Q: The target is an HTH arsR-type domain-containing protein: MFFDLSYGVDIILMIRIMEYLKRSQVSTVSGLARALGISKRTASKYVRMMNVLGLLEVNVVGKAWYVRLGPKADAFTHLFSGLRPVEVIAR

The starting minibinder is: SKKWLLEFSEEGAEFLEELTEEMEEAVEKYFEAIEEDDEDEDEEEEEKKKKKKKKKKKGDVELFRAFLRFLRELRRAVKEYKKEKAQS

A: All the structures and binding effects here are computed, not measured, and may be mistaken.

Q: If the binder mutant G12K/V27L were made, would it lose grip on the target?

A: No, its grip is predicted to tighten. In the binder's first helix, Gly12 and Val27 only graze target Leu79 and Leu53, respectively, while Lys12 and Leu27 rest against them. The longer carbon chains probably cover these leucines better, though neither change can be credited alone. This mutant becomes the reference.

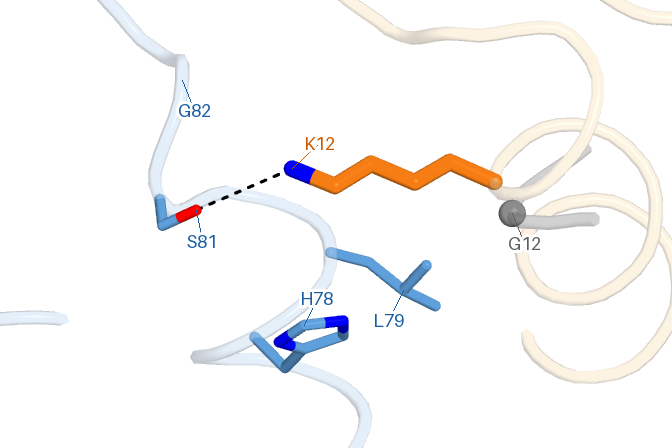
G12K beside target His78, Leu79 and Gly82, with the old residue gray, the new one orange and the target's residues blue. The close-ups each come from a single predicted structure, whose polar contacts are dashed; the text goes by what most predictions agree on, which may be fewer bonds.

Q: Is Y30M/L63S a stronger binder?

A: No, it's predicted to be far weaker, so the reference stands. Binder Met30 meets target Val52 as tyrosine does. In the second helix, Leu63 nestles among target Val9, Lys45, Tyr46 and Met49, but serine keeps only Lys45, adding a hydrogen bond to it. Lost nonpolar packing is a likely cause, although Y30M may contribute.

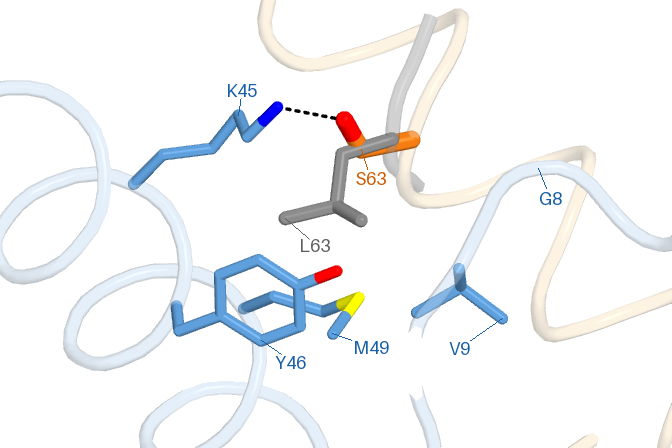
L63S with target Val9, Lys45, Tyr46 and Met49.

Q: Is E7L a weaker or stronger partner for the target?

A: Apparently neither, as modelled, and it isn't kept. Glu7, in a binder loop, lies against target Phe2 and forms a salt bridge with target Arg84. Leucine gives up both and just brushes target Met1, so that charge pair seems dispensable.

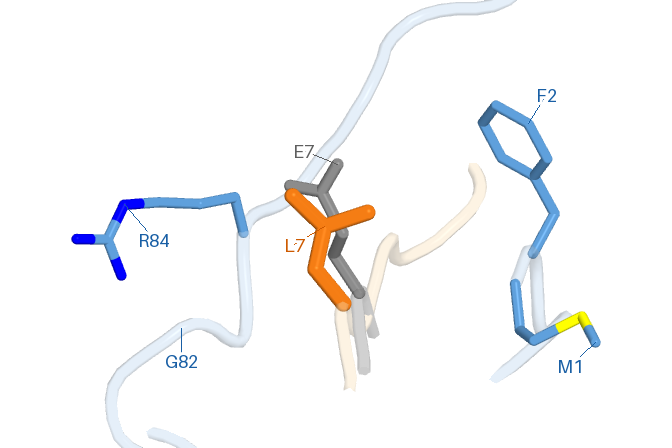
E7L with target Met1, Phe2 and Arg84.

Q: Would M23F loosen the binder's grip?

A: No, the computed grip stays about the same. Met23, in the first helix, touches target Leu53 and Phe76, and phenylalanine also reaches target Leu55. This greasy patch seems to accept a ring without rewarding it, so methionine stays.

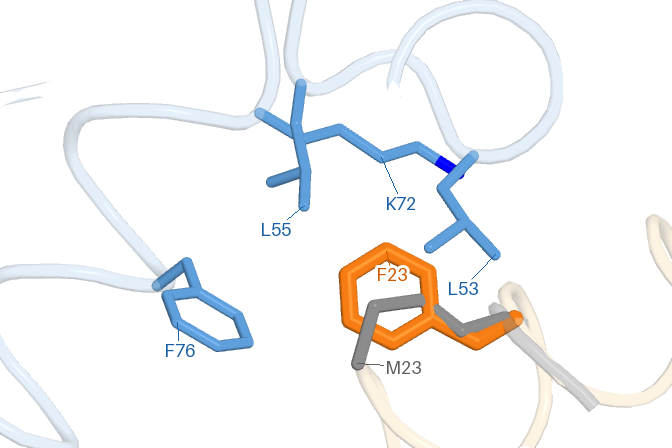
M23F with target Leu53, Leu55 and Phe76.

Q: Does L63Y make a stronger binder?

A: No, a weaker one is predicted, and it's set aside. Like leucine, tyrosine contacts target Val9, Lys45, Tyr46 and Met49. Other contacts shift, with binder Ala66 leaving target Gly8, for example. The large ring with its polar tip may fit less well among the same neighbors.

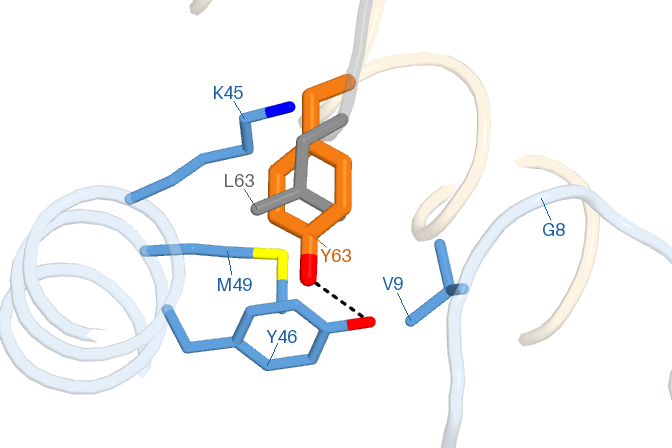
L63Y with target Gly8, Val9, Lys45, Tyr46 and Met49.

Q: And is L63Q a weaker or stronger partner?

A: Weaker, it appears from the prediction. Glutamine holds on to target Lys45 and Met49 but loses Val9 and Tyr46. Its polar amide is probably a poor match for the hydrocarbon surfaces that leucine covers. The reference keeps Leu63.

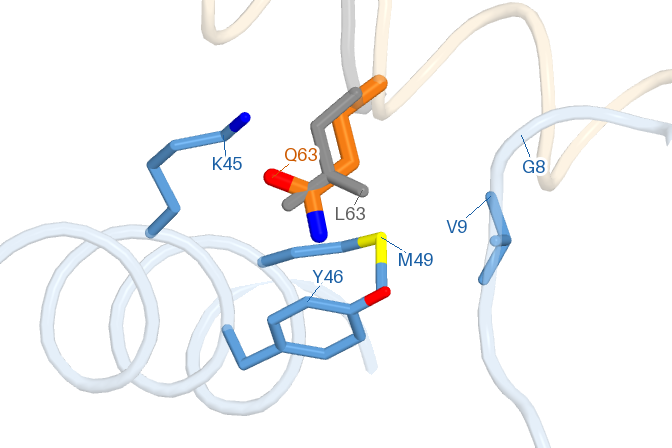
L63Q with target Val9, Lys45, Tyr46 and Met49.

Q: If F64W were made, would it lose grip?

A: Yes, its grip is expected to loosen, so it's dropped. Phe64, in the second helix, leans on target Arg48 and Met49. Tryptophan adds target Val52, but binder Tyr30 loses that same residue, and some more distant contacts go too. The bulkier ring may disturb how the helices sit.

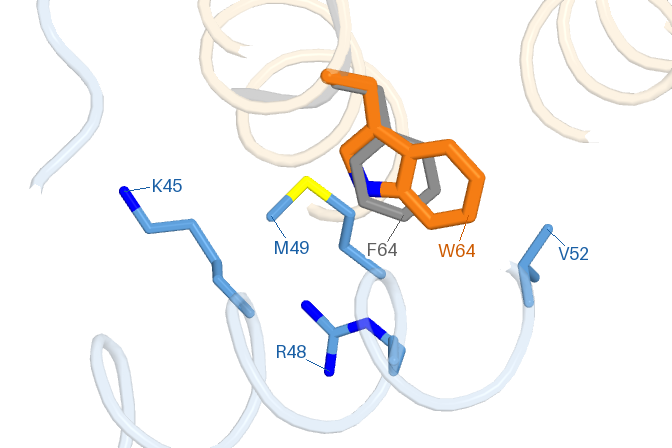
F64W with target Arg48, Met49 and Val52.

Q: Is E73T a stronger binder?

A: No, it's predicted to bind about as well, and the reference is unchanged. Glu73, in the second helix, rests on target Tyr7, whereas the shorter threonine makes no lasting contact. Binder Arg69 gains a hydrogen bond to that tyrosine's backbone, which might offset the loss.

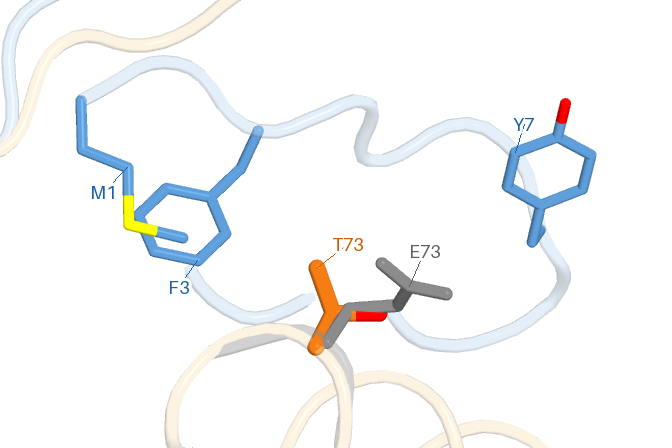
E73T with target Met1, Phe3 and Tyr7.

Q: Is L19M/F67N the weaker or stronger partner next to the reference?

A: Weaker, by the computation, so neither change stays. In the first helix, Met19 retains leucine's contacts with target Phe76 and Leu79 but sheds Lys72 and Ala75. In the second, Phe67 spans target Val9, Ile11, Met14, Met49 and Leu53, while asparagine reaches only Val9 and Met49. A small polar group in that hydrophobic site is plausibly costly, but the two effects can't be separated.

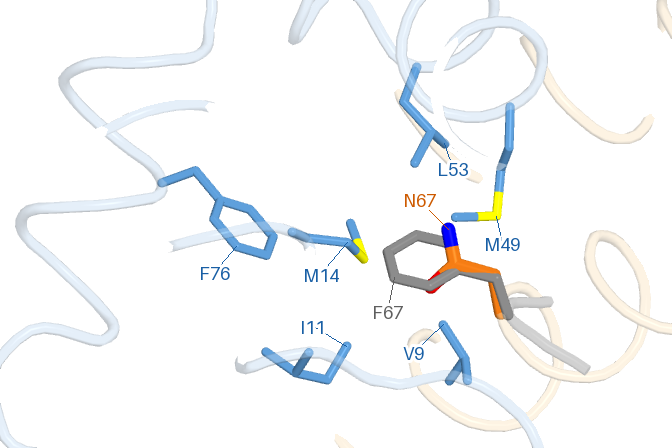
F67N with target Val9, Ile11, Met14, Met49 and Leu53.

Q: Would A66R cost the binder any grip?

A: No, its modelled grip is much the same, and alanine remains. Ala66, in the second helix, sits close against target Gly8 and Val9, which arginine merely skims. A new backbone hydrogen bond between binder Phe8 and target Met1 may compensate.

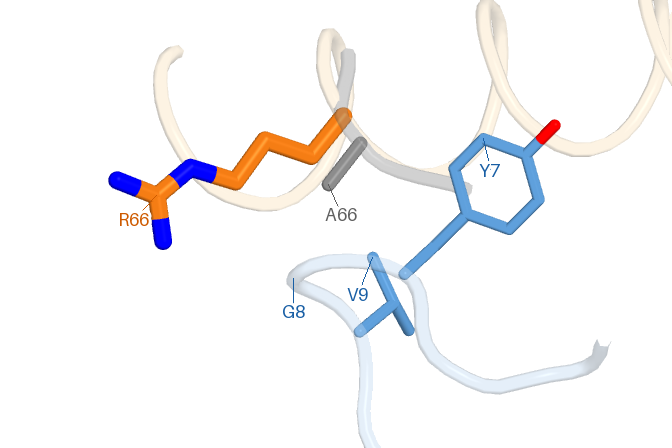
A66R with target Tyr7, Gly8 and Val9.

Q: Does S1Y bind more strongly?

A: No, it's predicted to bind more weakly and isn't adopted. Ser1, at the binder's tip, hardly reaches target Val88, and tyrosine finds no stable partner. The contacts don't explain this result.

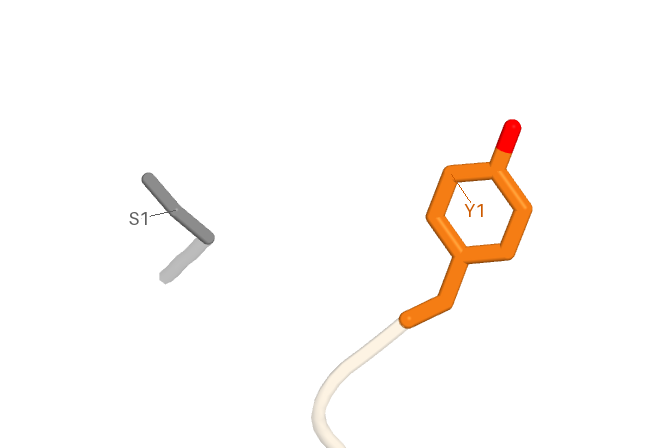
S1Y, with the old binder laid onto the new pose and no target residue near enough to draw.

Q: Is K2Y a weaker or stronger partner?

A: Neither, the prediction suggests, so Lys2 stays. This binder loop residue only grazes target Leu5, while tyrosine lies along target Pro85, Val86 and Glu87. Binder Leu6 meanwhile loses target Leu83, so the new contacts may amount to a trade.

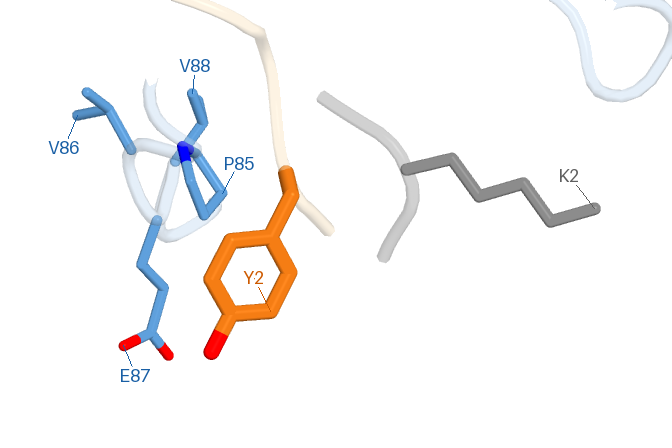
K2Y near target Pro85, Val86 and Glu87, with the old binder laid onto the new pose.

Q: Would the K56N mutant lose grip?

A: No, the predicted grip is about equal, and the change isn't taken up. Lys56, in the second helix, touches target Arg48, bringing two positive charges together. Asparagine removes that contact, but binder Lys55 now comes near target Arg41, perhaps swapping one repulsion for another.

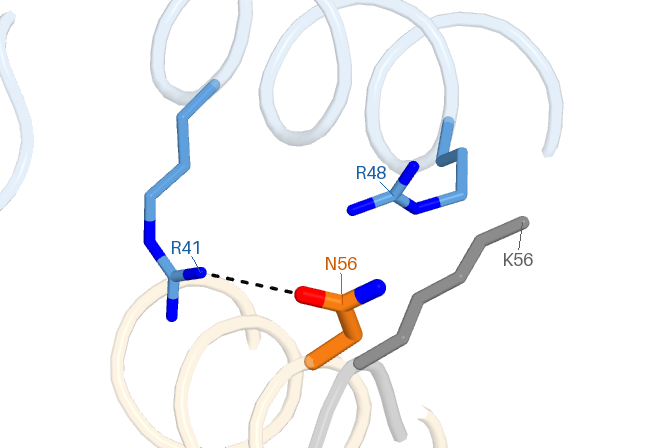
K56N with target Arg41 and Arg48.

Q: Is F70M a stronger binder?

A: Yes, stronger, as computed. Phe70, in the second helix, contacts target Leu5, Ile11 and Phe80. Methionine settles against target Phe3 instead, and binder Ala66 comes away from target Gly8 and Val9. Those contacts don't account for the gain, though a flexible nonpolar chain may fit more easily than a rigid ring. F70M joins G12K/V27L in the reference.

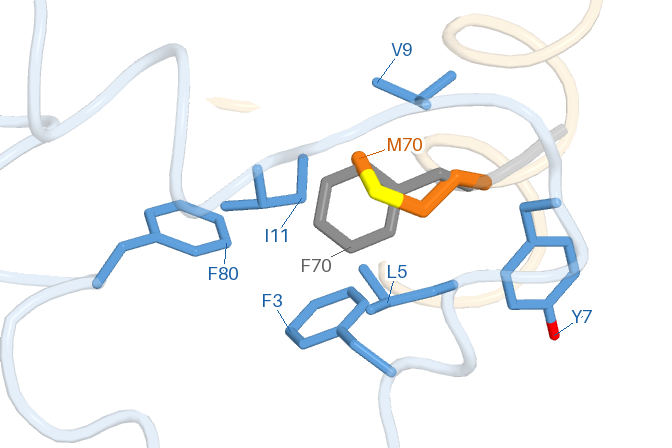
F70M with target Phe3, Leu5, Ile11 and Phe80.

Q: Does L74N make a weaker or stronger partner?

A: Weaker, according to the prediction, so leucine is retained. Leu74, a turn further along the second helix, touches target Phe3 and Phe80. Asparagine keeps Phe3 and hydrogen-bonds to the backbone of target Asp4, but loses Phe80. The polar bond apparently doesn't repay the lost hydrophobic packing.

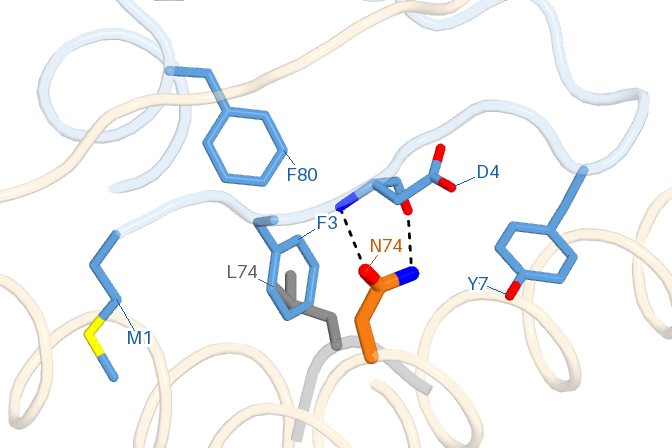
L74N with target Phe3, Asp4 and Phe80.

Q: If L16Y were made, would its grip slacken?

A: Yes, a looser grip is predicted, and the reference holds. Leu16, in the first helix, lies against target Leu79 and Phe80. Tyrosine leaves Phe80 and hydrogen-bonds to the backbone of target His78 and Leu79, while binder Lys12 and Phe15 both lose Leu79. The ring may be too large to sit where leucine does.

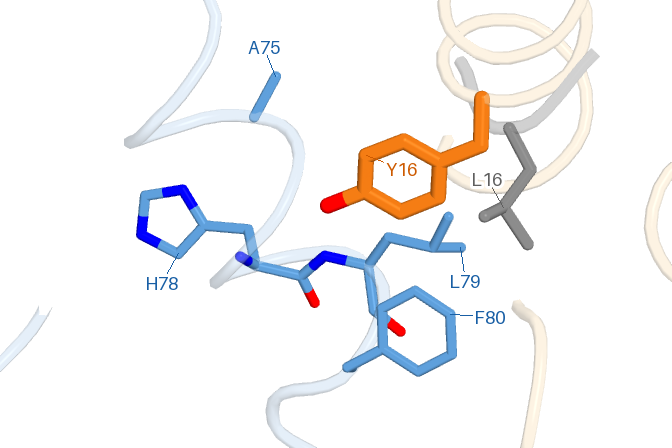
L16Y with target His78, Leu79 and Phe80.

Q: Is L16I a stronger binder than the reference?

A: No, it's modelled as weaker, so Leu16 stays. Isoleucine keeps target Leu79 but misses target Phe80, which binder Leu74 also loses. As both replacements at position 16 give up Phe80, leucine's shape seems to matter beyond its greasiness.

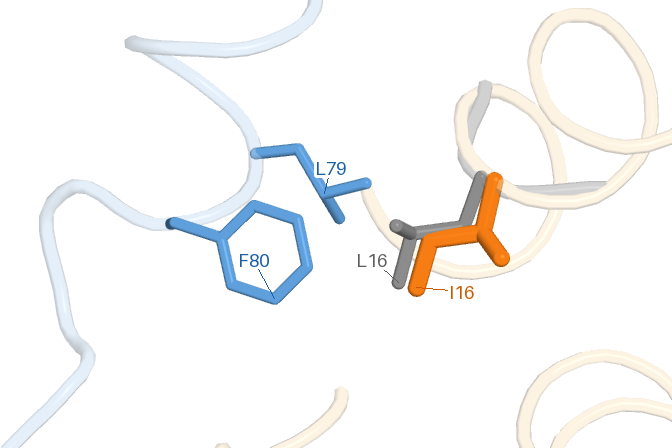
L16I with target Leu79 and Phe80.

Q: Is L19I a weaker or stronger partner?

A: Apparently neither, in the computation, and it isn't carried forward. Binder Leu19 meets target Lys72, Phe76 and Leu79, while isoleucine meets target Ala75 and Phe76. A nonpolar side chain of this size that still reaches Phe76 may suffice.

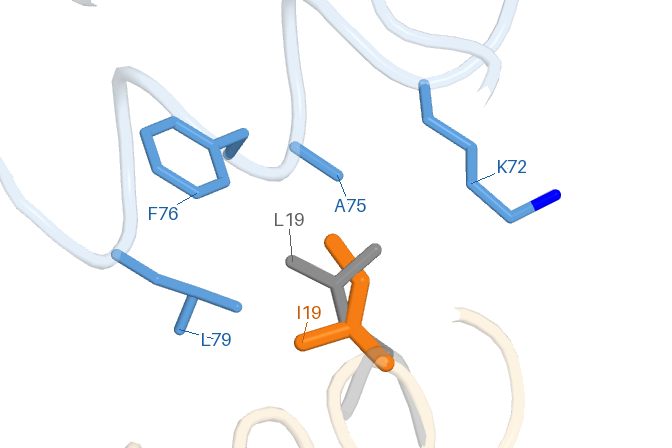
L19I with target Lys72, Ala75, Phe76 and Leu79.

Q: Would L19V/L63I lose grip on the target?

A: Yes, its grip is expected to loosen greatly, so both changes are discarded. The shorter binder Val19 keeps only target Leu79, losing Lys72 and Phe76, and binder Leu16 parts from target Phe80. Binder Ile63 has the same target neighbors as leucine. The contacts point toward position 19, but isoleucine's different branching could also hurt.

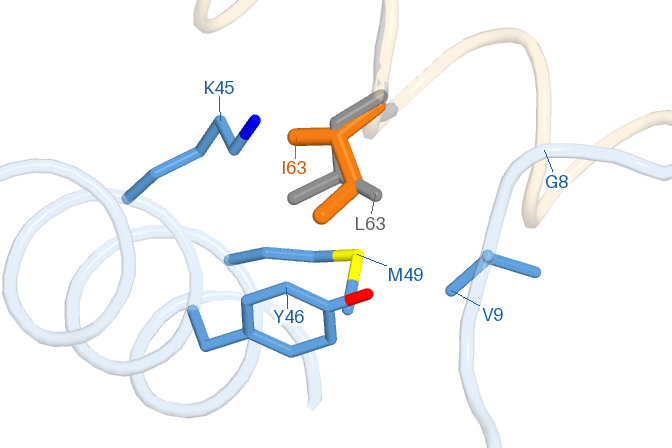
L63I with target Val9, Lys45, Tyr46 and Met49.

Q: Which design comes out best overall?

A: The one carrying G12K/V27L/F70M. It's predicted to bind far better than the starting design, and its interface is modelled with confidence.

Its sequence is: SKKWLLEFSEEKAEFLEELTEEMEEALEKYFEAIEEDDEDEDEEEEEKKKKKKKKKKKGDVELFRAFLRMLRELRRAVKEYKKEKAQS

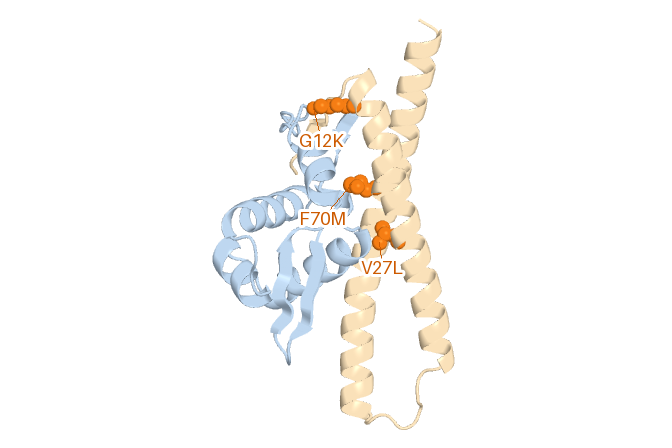
The whole final complex, with the target pale blue, the binder pale orange and the side chains changed by G12K/V27L/F70M as orange spheres.

Q: So what does this target want from a binder?

A: The predictions favor two helices with closely fitted nonpolar faces. On the first, they favor Leu16 against target Leu79 and Phe80, and leucine or isoleucine at 19 against target Phe76. Lys12 and Leu27, judged as a pair, extend that face over target Leu79 and Leu53.

On the second, they favor Leu63 among target Val9, Lys45, Tyr46 and Met49, phenylalanine over tryptophan at 64, flexible Met70 against target Phe3, and Leu74 across target Phe3 and Phe80. Binder Phe67 also looks worth keeping, though the evidence comes from a double mutant.

Beside the helices, the binder's short strand lays Trp4 and Leu6 on nonpolar target residues, and binder Lys3 and Leu5 form backbone hydrogen bonds with target Val86 and Arg84. No mutant tests those positions.

The predictions argue against polar replacements for the leucines at 63 and 74, tyrosine at 1, 16 or 63, isoleucine at 16, and the L19V/L63I pairing. Charge changes at 2, 7, 56, 66 and 73 make little computed difference. Above all, they favor preserving hydrophobic fit over trading it for a new hydrogen bond.